# Mutating a minibinder against a DUF2513 domain-containing protein

An exposed loop phenylalanine marks the binding site on this DUF2513 domain-containing protein from Bacillaceae. Around it lie a tyrosine on the same loop, a helix bearing arginine and histidine, and strands that mix valines with charged residues. The binder is a helical protein of 77 residues. All structures here are computed, and every change in binding is a prediction, with no measurement behind it.

Target sequence: MKLNHDCVRALLLVVEDDTSGGYLFLRHLKAAPSLSAYSDDEILYTASKLREAGFVHAKPVRGSNKIMDMVISEITWEGHEFLDNIRDHKVWKATKEATSKVASTSITIVADVAKSYISKKLGLS

Starting binder sequence: DYRKLAKIAMEILKILIKKNPDSKYYEVFKEILKLLKHIHEKNKNTPFTPEDEENITFLIDVLKDLIKKLKKEEKKQ

A model of the two together, with the target as the first chain:
């Protein structure tokens, strides 16, 4: 399955906005309007990639050779930094445009590009 | 015995859900119960896999954390 970077951003925003007690199950993620257009499998895949990148603390609930749920407990410090950089729509659009020119784009490369764009925009010269 | 542990956790969850309908943890309790029921029912005639045991352990750890938080919030009132 190909990683959808818009799903990555939307999922992080949903986790940040949650007030329900610190554990988000797939059912809670699916209830968010911003995630309603993504399938269960796409949401679970995105959560797993955010976990692998170290941007969220999450635990898979596995069964029958698949992930049945991905329970997200928090956004990490690195995840917050990434989200803060991509929250601005102009930064996000520029990041997606820059990373679309690369044949393979991981979350960590997307994060690095977003940080670089912000540094340039701040005129670090 | 993981089967007994899961059954006890499900009974505790049923009580918590009944007694705490207005808790911010209500929906989380229901999700934990749903997953434990699924694991228990799919394996009623077969031994739990190591994967099932890991899932049960994790869900019980979440339940313990939520009970601790619930107790702490009740003491403030």

The binder meets the site with its second and third helices. Each mutant is made from, and compared with, the working design, meaning the best one so far.

## Leucine in place of Asp65

Leucine in place of Asp65, on the binder's third helix, is predicted to be severely damaging. The aspartate lies against target Tyr23 and hydrogen-bonds to it, whereas the mutant cannot be placed on the target with confidence. Leucine has no polar group for that bond, a likely reason for the loss.

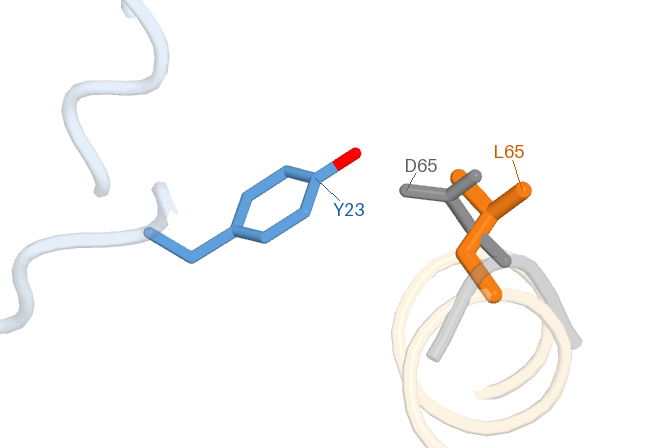
Leucine in place of Asp65 beside target Tyr23, with the old side chain gray, the new one orange and target residues blue. The close-ups each come from a single predicted structure, whose polar contacts are dashed; the text counts only contacts that most of the models share.

## Leucine in place of Phe58, phenylalanine in place of Leu66

With leucine in place of Phe58 and phenylalanine in place of Leu66, the modelled interaction gets much weaker. On the third helix, Phe58 covers target Lys59, Val61 and Val71, while Leu66 meets target Tyr23. No reliable complex emerges, so underfilling the first site and crowding the second both remain possible.

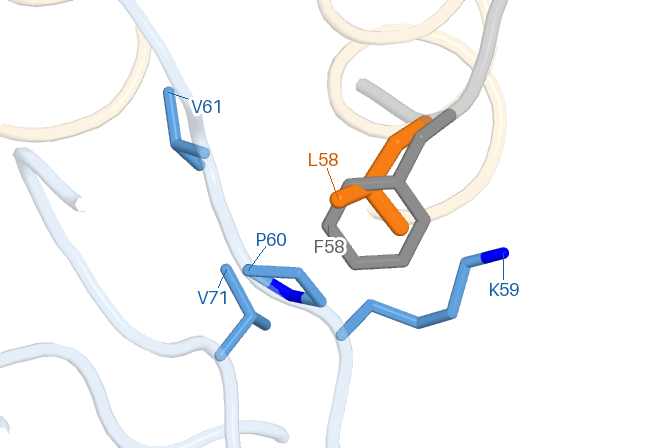
Leucine in place of Phe58, with target Lys59, Val61 and Val71.

## Phenylalanine in place of Tyr25, histidine in place of Leu35

Phenylalanine in place of Tyr25 and histidine in place of Leu35, both on the second helix, are predicted to improve binding. Position 25 still rests on target Gly21. His35 keeps the leucine's contact with target Phe25 and adds a hydrogen bond to target Asp69, although binder His38 and Glu54 lose some packing. A ring that can both pack and donate a hydrogen bond plausibly suits this mixed surface, but neither mutation is tested alone. Both enter the working design.

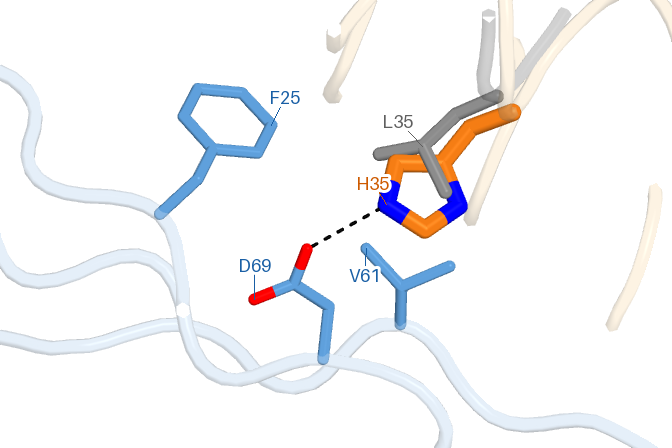
Histidine in place of Leu35, with target Phe25, Val61 and Asp69.

## Phenylalanine in place of Lys24, tryptophan in place of Asn55

The mutant with phenylalanine in place of Lys24 and tryptophan in place of Asn55 is predicted to bind far more weakly. Lys24, on a binder loop, only grazes target Thr19, Ser20 and Gly21. Asn55, on the third helix, touches target Val61 and hydrogen-bonds to the backbone of target Arg62. Tryptophan may be too large there, but the mutant's placement is too uncertain to tell.

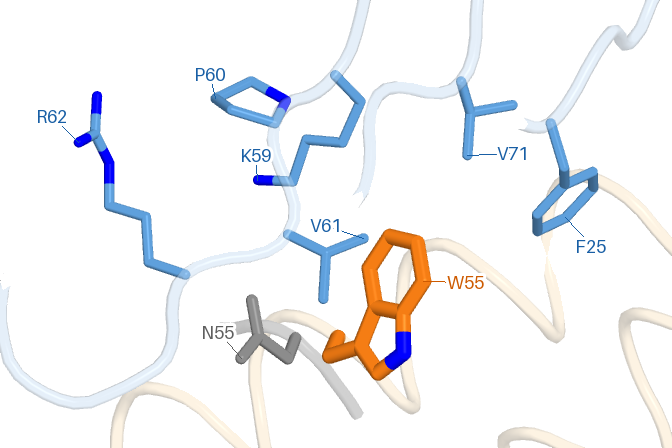
Tryptophan in place of Asn55, with target Pro60, Val61 and Arg62.

## Tryptophan in place of Ile32

Tryptophan in place of Ile32, on the second helix, is predicted to impair binding greatly. Where isoleucine just brushes target Phe25, tryptophan presses against it, and the binder shifts. Binder Lys24 finds new polar partners, but binder Glu31 loses its packing against target Phe25 and Arg27, and binder Phe25 leaves target Gly21. The bulky ring seems to displace the helix.

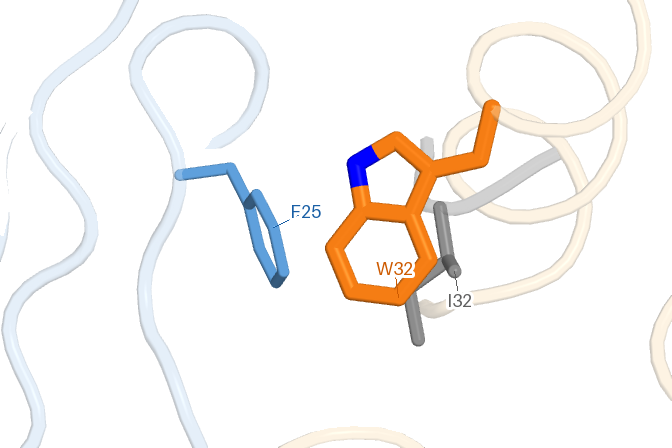
Tryptophan in place of Ile32, with target Phe25.

## Threonine in place of Leu66

The modelled interaction gets stronger with threonine in place of Leu66, on the third helix. The smaller residue nearly withdraws from target Tyr23. Binder Glu27 gains contact with target His28, while binder Phe25 and Leu59 lose contact with target Gly21 and Phe25, respectively. These exchanges do not readily explain the gain, though less bulk may let the helices settle differently. Thr66 is carried forward.

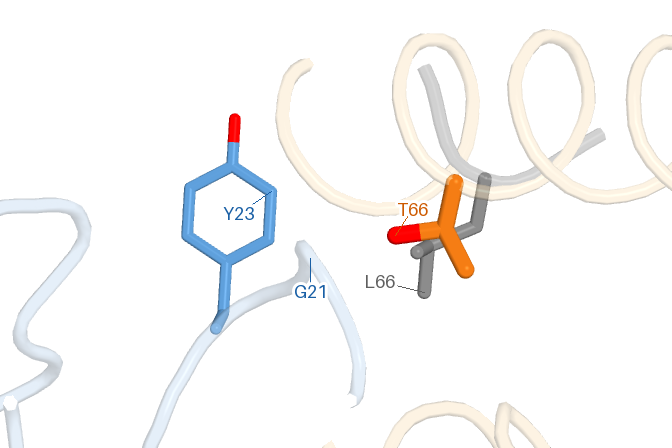
Threonine in place of Leu66, with target Gly21 and Tyr23.

## Lysine in place of Phe58, phenylalanine in place of Asp65

Lysine in place of Phe58 together with phenylalanine in place of Asp65 is predicted to be highly damaging. Lys58 hydrogen-bonds to the backbone of target Pro60 and stays against target Lys59, but leaves target Val61 and Val71 uncovered. Phe65 touches target Tyr23 without a hydrogen bond, and binder Glu54 loses its salt bridge to target Lys59. Putting charge on the greasy patch and removing the tyrosine's polar partner could each contribute.

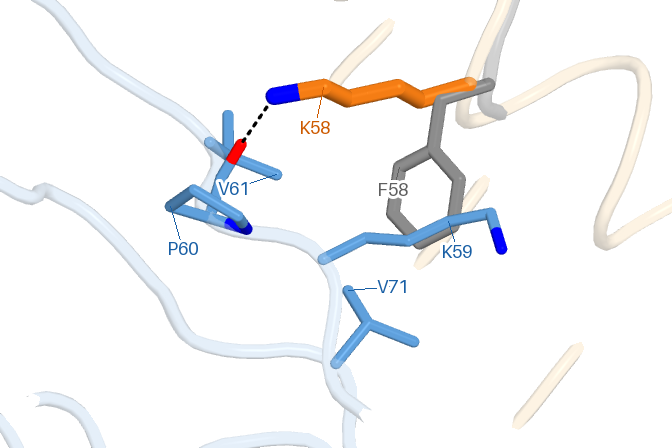
Lysine in place of Phe58, with target Lys59, Pro60, Val61 and Val71.

## Lysine in place of Ile32, serine in place of Asn55

Given lysine in place of Ile32 and serine in place of Asn55, the design is predicted to bind much more weakly. The mutations put a long, charged side chain near target Phe25 and shorten the partner of target Val61 and Arg62. With no trustworthy model of the complex, this mutant alone cannot separate their effects.

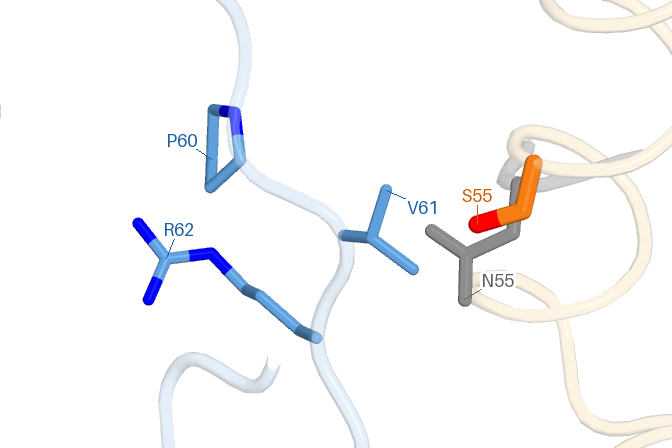
Serine in place of Asn55, laid onto the earlier design's pose, with target Pro60, Val61 and Arg62.

## Aspartate in place of Ile12, arginine in place of Lys34

Aspartate in place of Ile12 with arginine in place of Lys34 is predicted to be advantageous. Position 12, on the first helix, has no consistent target contact before or after. On the second helix, Lys34 has none at this stage either, but Arg34 forms a salt bridge with target Asp69. It also approaches the like charge of target Arg27, which loses its bridge to binder Glu27. The new ion pair may help, although an indirect effect of Asp12 cannot be excluded. The working design takes both mutations.

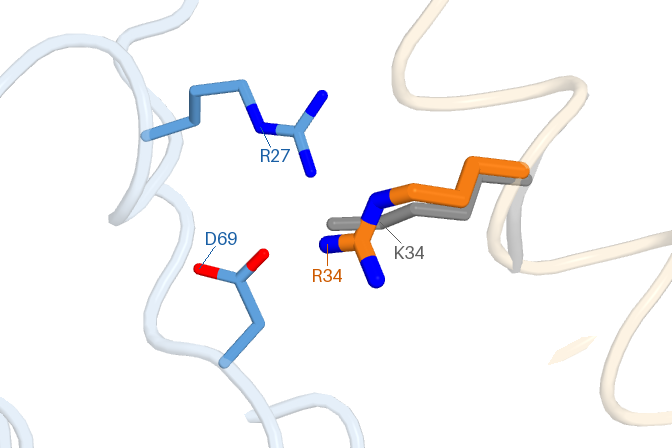
Arginine in place of Lys34, with target Arg27 and Asp69.

## Asparagine in place of His35, isoleucine in place of Phe58

Asparagine in place of His35 and isoleucine in place of Phe58 are together predicted to impair binding. Asn35 preserves the hydrogen bond to target Asp69 but gives up the histidine's contacts with target Phe25 and Val61. Ile58 reaches only target Lys59. Binder Glu31, Ile32 and Leu59 gain contacts, apparently too little to replace the rings.

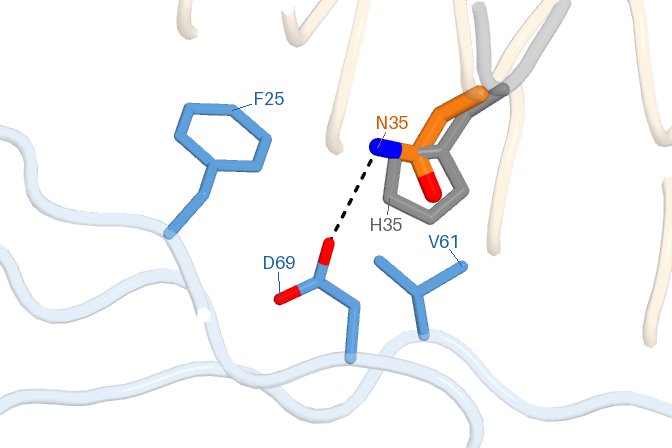
Asparagine in place of His35, with target Phe25, Val61 and Asp69.

## Serine in place of Asn55

Serine in place of Asn55, by itself, is predicted to be tolerated. It keeps the hydrogen bond to the backbone of target Arg62, and binder Leu59 takes over contact with target Val61. Binder Arg34 loses its salt bridge at no evident cost. This points to Lys32 as the trouble in the earlier pair, although the working design has since changed. With no predicted gain, Asn55 stays.

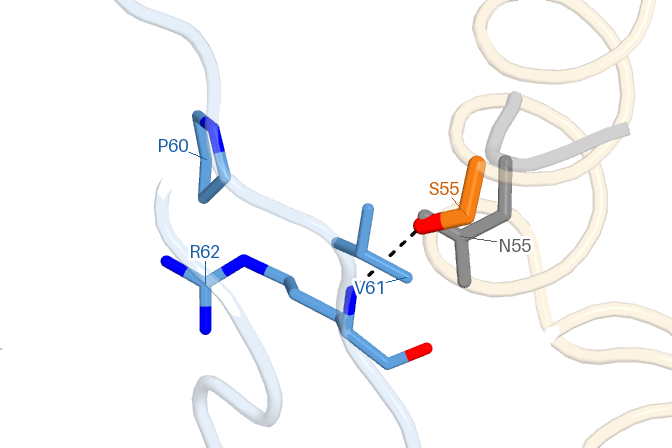
Serine in place of Asn55, with target Pro60, Val61 and Arg62.

## Asparagine in place of Glu27

The modelled interaction hardly changes with asparagine in place of Glu27, on the second helix. Both residues lie against target His28, and the mutant adds a backbone hydrogen bond to it. Charge appears dispensable here now that the bridge to target Arg27 is gone. Glu27 is retained.

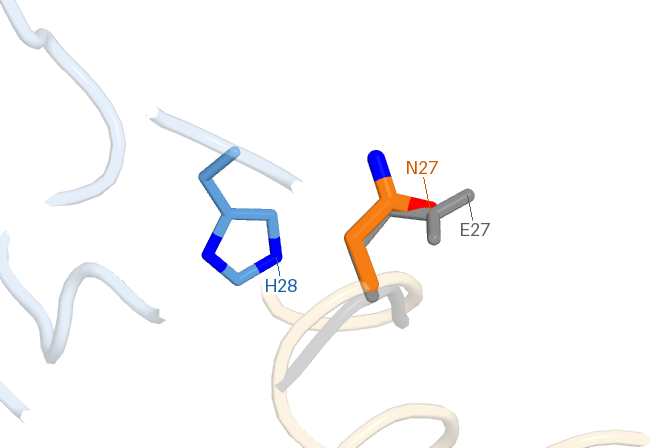
Asparagine in place of Glu27, with target His28.

## Arginine in place of Glu54, aspartate in place of Asn55

With arginine in place of Glu54 and aspartate in place of Asn55, the design is predicted to bind more weakly. Glu54, on the third helix, skims target Lys59, whereas Arg54 makes no lasting contact. Asp55 keeps the asparagine's contacts, and binder Glu51 gains a salt bridge to target Arg62. The contacts leave the decline unexplained, though reversing a charge near target Lys59 could be unfavorable.

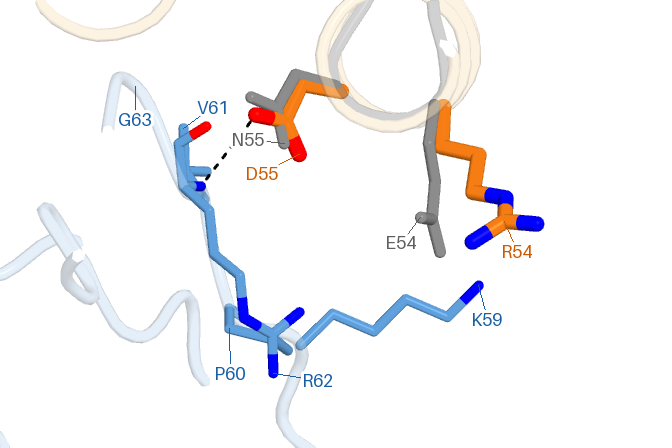
Arginine in place of Glu54 and aspartate in place of Asn55, with target Lys59, Val61 and Arg62.

## Leucine in place of His35, isoleucine in place of Val62

The modelled interaction gets weaker with leucine in place of His35 and isoleucine in place of Val62. Leu35 touches target Phe25 but loses target Val61 and the hydrogen bond to target Asp69, while binder His38 regains target Met68. On the third helix, Ile62 meets target Tyr23 as valine does. Losing histidine is the likelier cause, though it is not isolated.

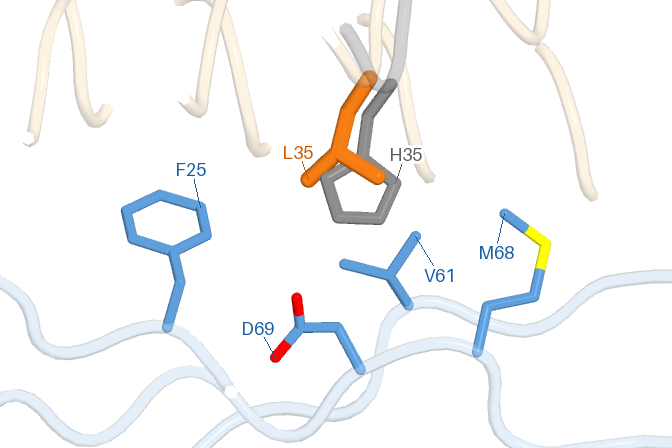
Leucine in place of His35, with target Phe25, Val61, Met68 and Asp69.

## Tyrosine in place of Glu31

Tyrosine in place of Glu31, on the second helix, is predicted to be damaging. The ring keeps contact with target Phe25 and Arg27, extends to target His28 and removes a negative charge near target Asp69. However, the glutamate's salt bridge to target Arg27 disappears, as does binder Arg34's to target Asp69. Charge pairing seems to be worth more here than added surface.

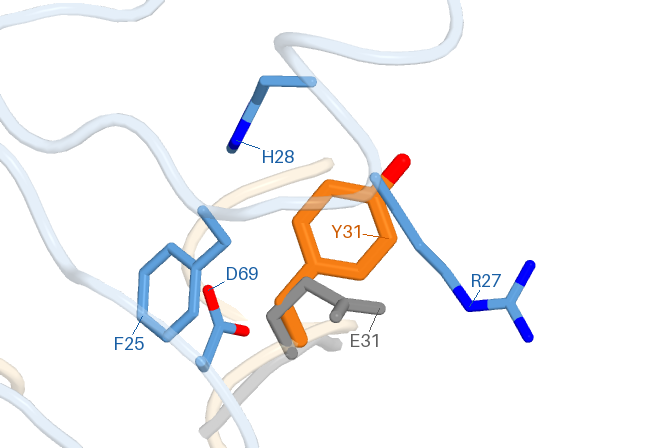
Tyrosine in place of Glu31, with target Phe25, Arg27, His28 and Asp69.

## Alanine in place of Ile32, aspartate in place of Glu51

Alanine in place of Ile32 and aspartate in place of Glu51 are predicted to leave binding much as it is. Ala32 remains at the fringe of target Phe25, which binder Leu59 now touches, and Asp51, on the third helix, still lies against target Arg62. Binder Arg34 again loses its bridge. Shorter side chains seem to suffice, but neither is adopted.

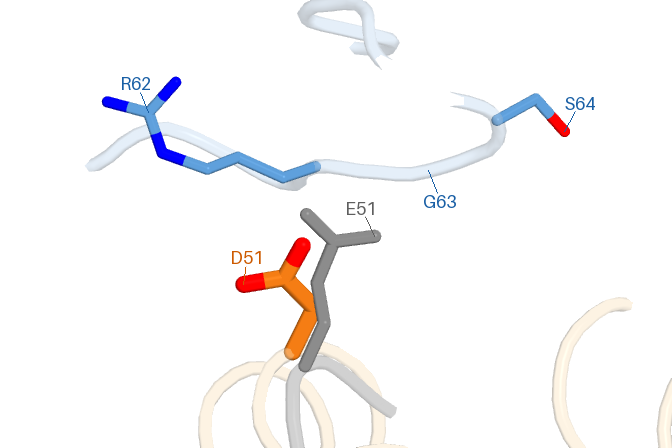
Aspartate in place of Glu51, with target Arg62, Gly63 and Ser64.

## The resulting design and the site's preferences

The best design carries Asp12, Phe25, Arg34, His35 and Thr66. It is predicted to bind far more tightly than the starting design, and its interface is modelled with confidence.

Final binder sequence: DYRKLAKIAMEDLKILIKKNPDSKFYEVFKEILRHLKHIHEKNKNTPFTPEDEENITFLIDVLKDTIKKLKKEEKKQ

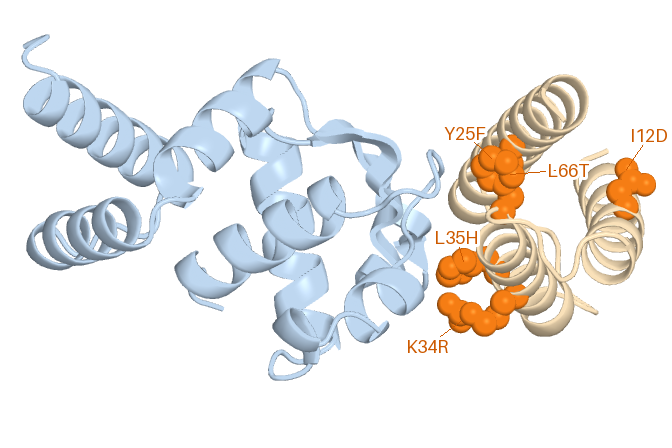
The whole final complex, with the target pale blue, the binder pale orange and side chains that differ from the start as orange spheres.

The predictions favor hydrophobic cover combined with well-placed polar groups. Binder Asp65 hydrogen-bonds to target Tyr23, with binder Val62 alongside, and binder Glu31 pairs with target Arg27. On evidence from paired mutations, the site also prefers phenylalanine at binder position 58, over target Val61 and Val71, and histidine at 35, spanning target Phe25, Val61 and Asp69. Binder position 55 suits a small, neutral partner for the backbone of target Arg62, and 66 suits threonine better than leucine. Binder Arg34 can reach target Asp69, but that bridge appears dispensable, and binder positions 27 and 51 accept modest polar changes.

The predictions argue against bulk, and probably charge, at binder position 32, against smaller or charged replacements for its Phe58, and against trading its Glu31 or Asp65 for a more hydrophobic side chain.